# Refining a minibinder against an aminopeptidase domain

The target is a peptidase M1 alanyl aminopeptidase C-terminal domain-containing protein from Pseudomonadota, possibly just one domain of it.

Target sequence: MGTPNRIHAVSGGLAANPVNTWSFGVDHFIELAAYLDEKNPILGSRLLQVLSRWYTLAEPQRSQVQQALKALQPKVKSKNVAETLNSLLSI

Starting binder, 69 residues: SEKERLIRLIGRALDRNERRIDRLERLEAQGASRREIRRAAIAVAESAQEIKSLSRRLIAVVEEEEANN

A model of the two together, with the target as the first chain:
């Protein structure tokens, strides 16, 4: 129950909360995961785990991340990235 | 190559991010002070920003290579 907002900045010491930082990087994370699917699928799978709590994001970021993950599915060829991606989308 | 170097750096940054998340979760489970939890959350955010920065650099390198084909 203490599922912390570990991706959230707690204090005013940061210019933006972790959600904003995370959301600005989502397109890059997705692009990088697609690149690593071919070159280093284990690392690509690990990169996608950074998005493991995407369902806790507020809208519109939640829907944007979900759509990006769904758009990635048909492009993925490795078992590693595919399994992680499927797990993320199964809630 | 620069791509390979960036991939290694991203792997190390992911290791740091994972350890910092684990530490944050342990502190929360232990009922640590607000100050300790805040410091740990900042550390997580810093490592996430590092991964983002490295990812942008790698994508730029890949895009540059594709443009030169």
């Amino acid at each position: 129950m203490g599922t912390p907002n570990r991706i959230h900045a707690v204090s005013g010491g940061l210019a933006a909360n972790p959600v904003n930082t995370w959301s600005f990087g989502v397109d890059h994370f997705i692009e990088l995961a697609a690149y690593l699917d071919e070159k280093n699928p284990i690392l690509g799978s690990r990169l996608l785990q950074v998005l493991s709590r995407w369902y806790t994001l507020a809208e519109p970021q939640r829907s944007q991340v979900q759509q990006a993950l769904k758009a990635l599915q048909p492009k993925v060829k490795s078992k590693n990235v595919a399994e992680t991606l499927n797990s993320l989308l199964s809630i | 190559s620069e791509k390979e170097r960036l991939i290694r750096l991203i792997g190390r940054a992911l290791d740091r991010n994972e350890r910092r998340i684990d530490r944050l979760e342990r502190l929360e489970a232990q009922g640590a002070s607000r100050r300790e939890i805040r410091r740990a959350a900042i550390a997580v955010a810093e490592s996430a920003q590092e991964i983002k920065s490295l990812s942008r650099r790698l994508i730029a390198v890949v895009e540059e290579e594709e443009a030169n084909n």

The binder lays two helices across the target. Its first helix meets the target's Leu43, Arg46 and Leu47, while its second runs from a target loop around Thr21 and Gly25 along the helix bearing His28, Phe29, Leu32 and Tyr35. All structures and outcomes here are computed, and none has been measured. Each step mutates the binder, starting from the best design so far.

## The two binder helices

Step 1 is Leu14Asp, which in terms of predicted binding is a step backward from the starting design. On the first helix, Leu14 rests against the target's Leu43, Arg46 and Leu47. With aspartate there, no reliable pose emerges. Burying a charge beside two leucines probably costs more than the nearby arginine can repay, and Leu14 stays.

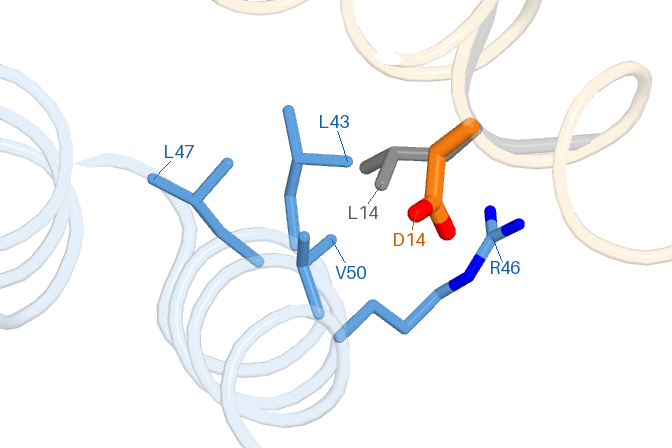
Leu14Asp laid onto the earlier pose, with the old side chain gray, the new one orange and the target's Leu43, Arg46, Leu47 and Val50 blue. In every panel, a dashed line is a polar contact in that particular model; the text follows the consensus of the predictions, so the two can differ.

The short version for step 2, Ala41Ser: likely much better binding. Neither residue keeps a steady hold on the target from this second-helix position, so direct contacts do not explain the gain. The pose shifts, bringing the binder's Leu24 against the target's Arg53 and its Glu63 away from the target's like-charged Glu31, while some packing on Leu43 and Glu31 is lost. Ser41 is carried forward.

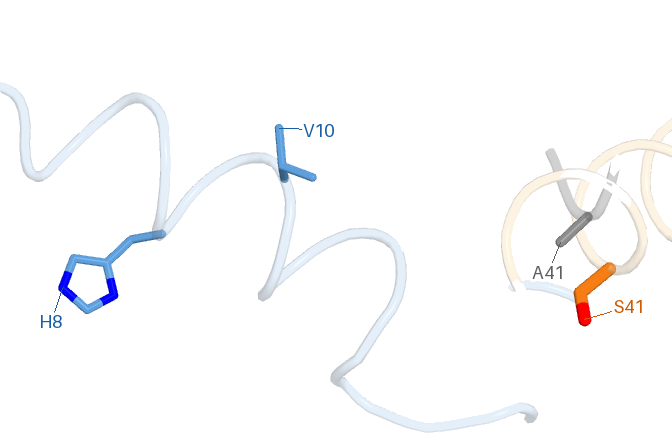
Ala41Ser, shown with the target's His8 and Val10.

In step 3, the Asn17Met and Gln49Leu variant looks, by prediction, like a much worse binder than the best design so far. Asn17 only grazed the target's Val50, and Gln49 had no lasting partner. Met17 now packs on the target's Phe29 and Val50, and Leu49 on its Phe24, but the binder shifts and Leu24 leaves the target's Arg53. Added hydrophobic contact is no guarantee of a gain, and both mutations are dropped.

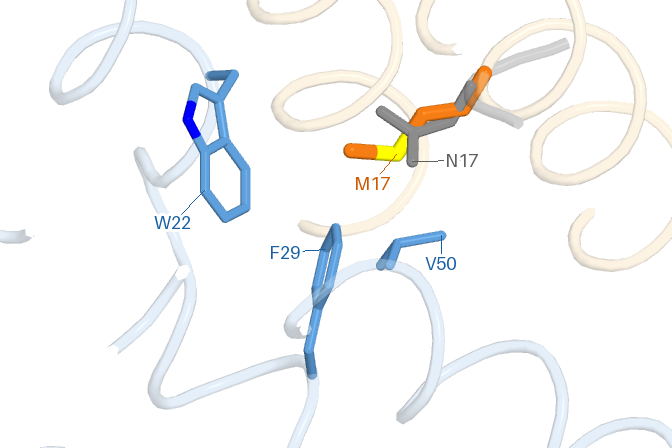
Asn17Met with the target's Trp22, Phe29 and Val50, the old binder laid onto the new pose.

If Asn17Gln and Glu25Arg are made in step 4, binding is likely to be far poorer. The binder's Glu25 formed a salt bridge with the target's Arg53. In a different pose, Arg25 instead meets the target's Glu59, Pro60 and Gln61, and Gln17 trades Val50 for Trp22. Repulsion between the two arginines is a plausible cause, though the pair of mutations cannot be separated. Neither is kept.

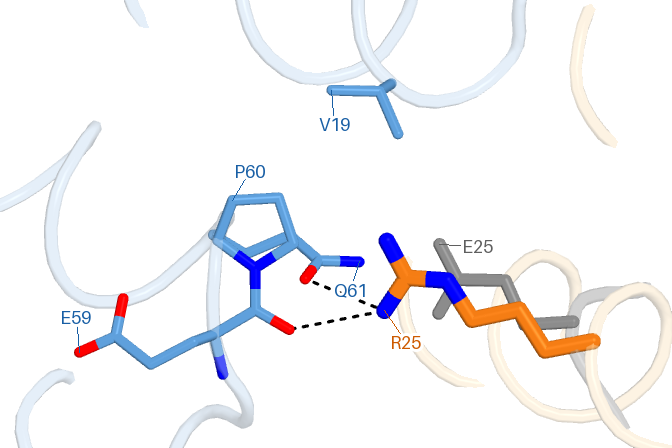
Glu25Arg with the target's Glu59, Pro60 and Gln61, the old binder laid onto the new pose.

## Along the target's His28 to Leu43

Step 5 combines Ile7Leu and Ser55Ala, a predicted improvement in binding over the best design so far. Position 7 goes from brushing the target's Asn40 to brushing Leu36 and Leu43. Ala55 packs on the target's Leu32, which serine scarcely reached, and a methyl group should suit that surface better than a hydroxyl. As the pose shifts, the binder's Asn17 settles on Val50 and its Lys52 engages Thr21 and Trp22. The mutations share the credit and both are kept.

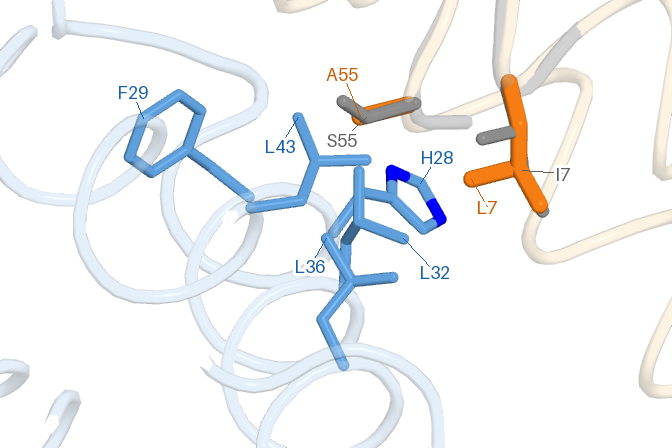
Ser55Ala and Ile7Leu with the target's His28, Leu32, Leu36 and Leu43, the old binder laid onto the new pose.

For step 6, Glu63Asp, the short version is likely no change in binding. Glu63, late in the second helix, again lies near the target's Glu31. Aspartate is shorter but leaves the same two negative charges close together, so Glu63 remains.

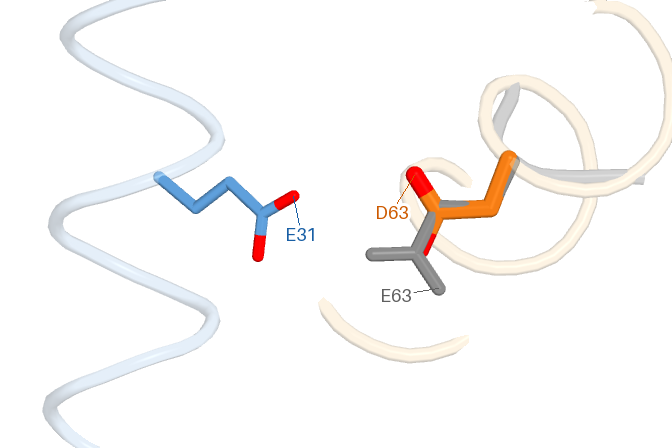
Glu63Asp with the target's Glu31, the old binder laid onto the new pose.

The Arg56Leu variant of step 7 looks like a worse binder in the model. Both side chains lie against the target's His28, and the shifted pose even brings the binder's Lys52 onto Phe29. The contacts offer no clear explanation, though this spot may prefer a polar residue. Arg56 stays.

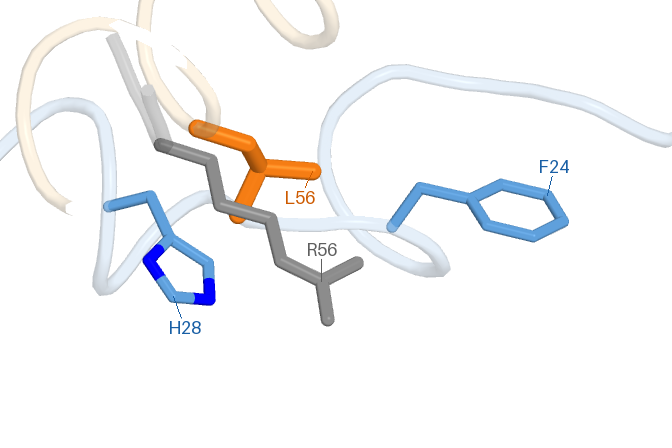
Arg56Leu beside the target's Phe24 and His28.

## The arginine-bearing helix of the target

With Glu25Thr and Ala60Val in step 8, binding is likely to be poorer. Threonine hardly reaches the target's Arg53 and cannot replace the salt bridge, while binder position 60 makes no steady contact as either residue. The lost charge pair is the likelier cause, and both mutations are set aside.

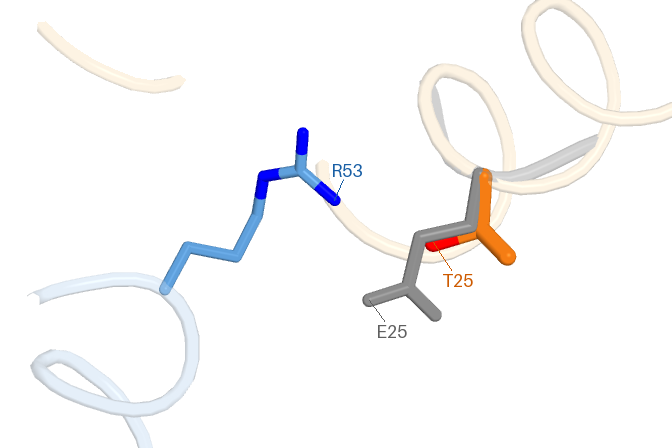
Glu25Thr with the target's Arg53, the old binder laid onto the new pose.

Step 9, Leu14Ile, is neither a gain nor a loss in predicted binding. Isoleucine covers the same target residues, Leu43, Arg46 and Leu47. Elsewhere, the binder's Ile10, Ile51 and Ala55 gain packing as its Leu58 and Ile59 slip off the target's Leu32. Together with step 1, this suggests that hydrophobicity matters more here than exact shape. Leu14 is retained.

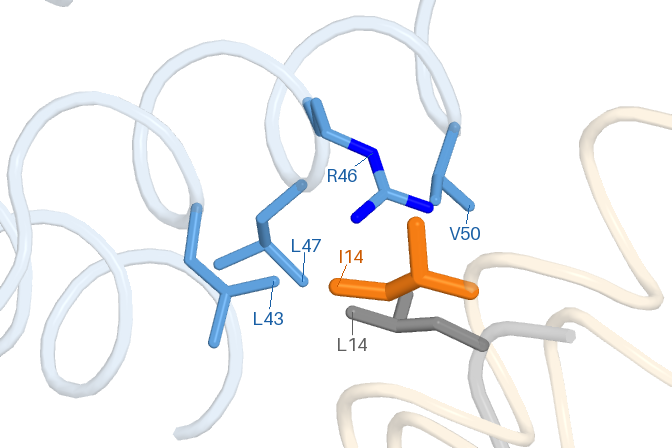
Leu14Ile against the target's Leu43, Arg46, Leu47 and Val50.

Step 10, Glu25Ala with Glu28Leu, in short: likely much worse binding. These glutamates, a turn apart on the first helix, both formed salt bridges with the target's Arg53. Neither replacement holds on to the target, and the binder takes a different pose. The acidic pair probably helps fix its orientation, and it stays.

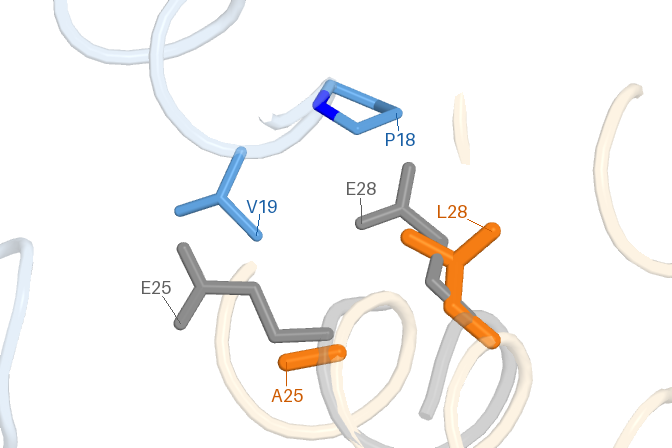
Glu28Leu and Glu25Ala with the target's Pro18 and Val19, the old binder laid onto the new pose.

In step 11, the variant with Glu18Asn and Ile51Gly looks like a far weaker binder in the prediction. Glu18 paired with the target's Arg46, and Ile51 packed on its Phe29. In the new pose, Asn18 merely skims the target's Gln61 and Gly51 has no steady contact. Losing the charge, losing the packing or loosening the helix with glycine could each contribute. Both mutations are discarded.

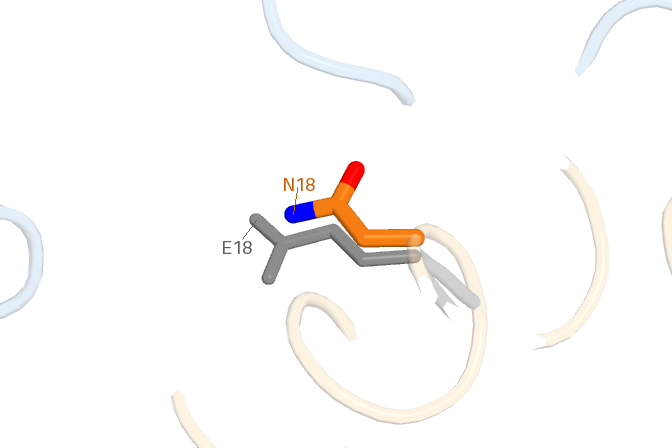
Glu18Asn, with the old binder laid onto the new pose and no target residue near enough to draw.

## The target loop around Phe24

If Lys52Ser is made in step 12, binding is likely to be better. The binder's Lys52 hydrogen-bonded to the target backbone at Thr21 and Phe24 and lay against Trp22 and Gly25. Serine instead packs on Phe24 and Phe29. The pose shifts so that the binder's Ser41 meets Val19, its Ala48 meets Phe24 and its Gln49 hydrogen-bonds to Ser23, although its Leu14 leaves Leu47. A small side chain seems to let the second helix nestle into the loop. Ser52 is carried forward.

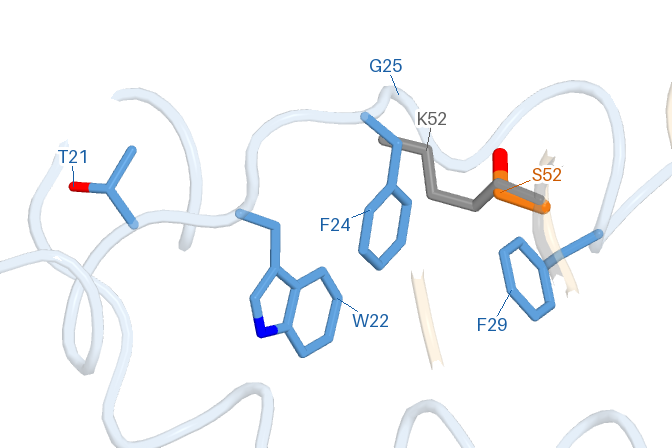
Lys52Ser among the target's Thr21, Trp22, Phe24, Gly25 and Phe29.

In terms of modelled binding, step 13, Ser52Thr, is a setback from the best design so far. Threonine touches the target's Gly25 in place of the two phenylalanines. The contacts just gained by the binder's Ser41, Ala48 and Gln49 disappear, with the last two moving to Trp22 and Thr21. One extra methyl group appears to be too much for this fit, so serine stays.

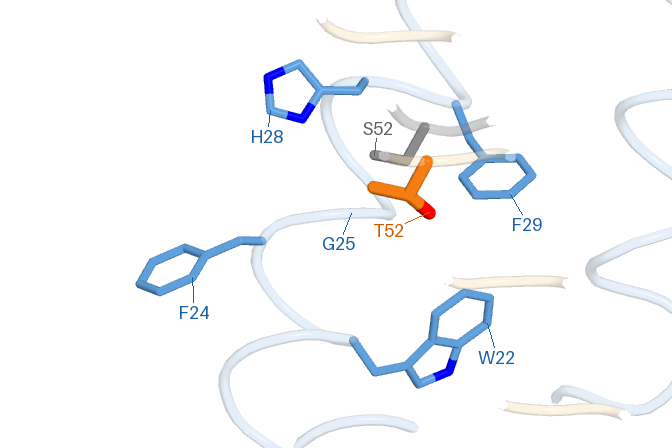
Ser52Thr near the target's Trp22, Phe24, Gly25 and Phe29.

## The margins of the interface

The short version for step 14, Lys3Ser: binding is likely unchanged. Near the binder's N-terminus, Lys3 only brushes the target's Tyr35, and serine has no regular contact. There is apparently little to lose, and Lys3 is left in place.

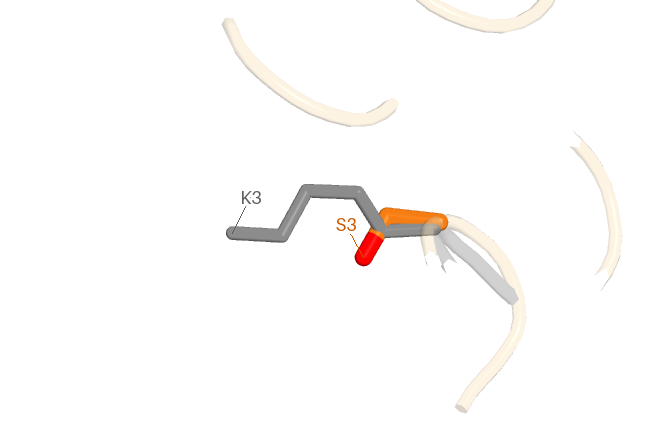
Lys3Ser, with the old binder laid onto the new pose and no target residue within drawing range.

The Asp15Thr variant of step 15 looks neither better nor worse in predicted binding. A salt bridge to the target's Arg46 becomes a hydrogen bond, and the binder's Leu14 regains Leu47. The binder's Glu18 is still available to pair with the arginine, which may cushion the change. Asp15 remains.

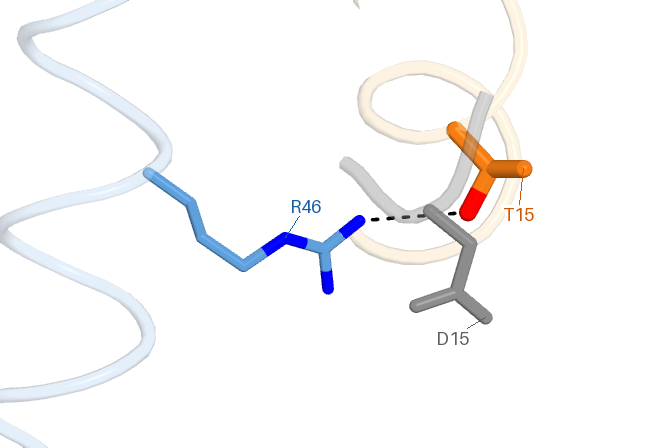
Asp15Thr facing the target's Arg46.

If step 16 makes Lys3Arg and Ile59Leu, binding is likely to be comparable. Arginine grazes the target's Tyr35 just as lysine did. Leu59 keeps isoleucine's packing on the target's Glu31 and Leu32 and adds His28. Both swaps preserve the chemistry, and neither is adopted.

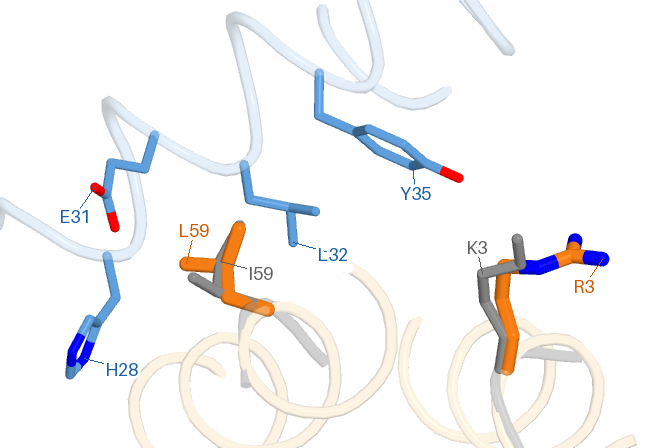
Ile59Leu and Lys3Arg with the target's His28, Glu31, Leu32 and Tyr35.

Step 17, Ile59Leu alone, brings neither gain nor loss in computed binding. Leucine again adds the target's His28 to Glu31 and Leu32, and the binder's Ile42 now touches Val19. This suggests that the previous pair hid no opposing effects. Ile59 stays.

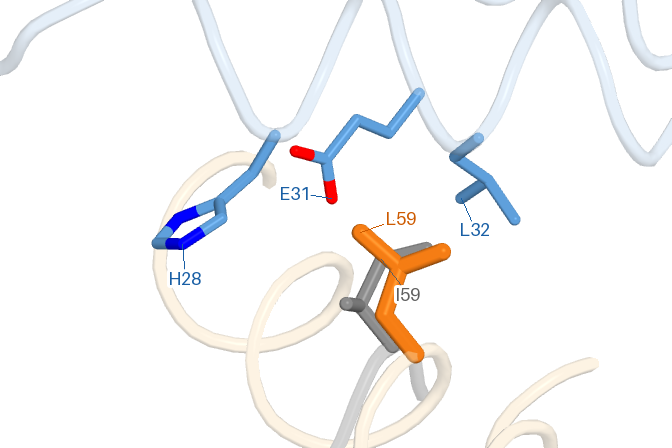
Ile59Leu against the target's His28, Glu31 and Leu32.

Step 18, Gln49Ser with Arg56Asn, in brief: likely no change in binding. Ser49 still packs on the target's Phe24 but loses the hydrogen bond to Ser23. Asn56 stays against the target's His28 and adds a hydrogen bond to it. The two changes may offset each other or both be minor, and neither is kept.

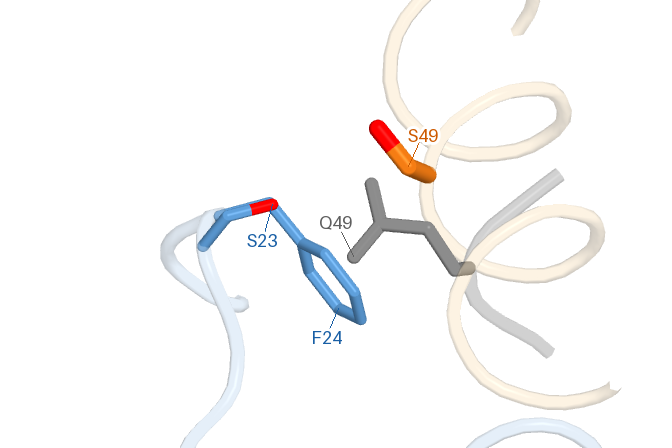
Gln49Ser beside the target's Ser23 and Phe24.

## What this target asks of a binder

The best design overall comes from step 12 and carries Ile7Leu, Ala41Ser, Lys52Ser and Ser55Ala. It is predicted to bind far better than the start, with a confidently modelled interface.

Final sequence: SEKERLLRLIGRALDRNERRIDRLERLEAQGASRREIRRASIAVAESAQEISSLARRLIAVVEEEEANN

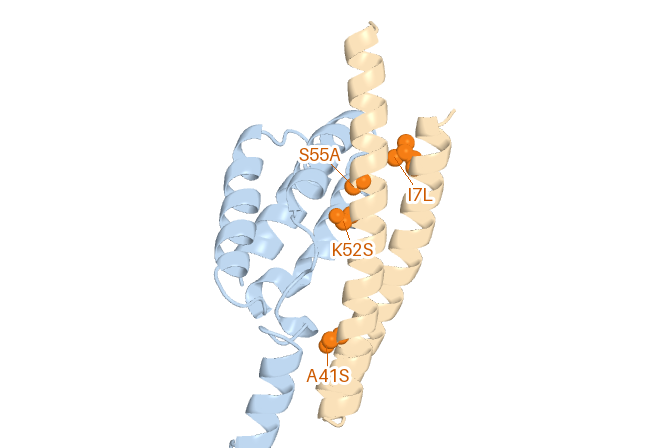
The final complex, with the target pale blue, the binder pale orange and the side chains that differ from the start as orange spheres.

The predictions favor a hydrophobic center held between two sets of salt bridges and the target's loop. Binder position 14 wants leucine or isoleucine against the target's Leu43 and Arg46. The binder's Ile51, Ala55, Leu58, Ile59 and Val62 cover the target's Phe29, Leu32 and Tyr35. Glutamates at binder positions 25 and 28 face Arg53, and one at 18 faces Arg46, although each was only changed alongside another mutation. At the loop, the models favor serine at binder positions 41 and 52, the latter tucked against the target's Phe24 and Phe29.

Binder positions 3, 15, 59 and 63 tolerate the substitutions tried. The predictions argue against aspartate at 14, lysine or threonine at 52, leucine at 56, the hydrophobic pair of Met17 and Leu49, and combinations that strip away the glutamates facing the target's arginines.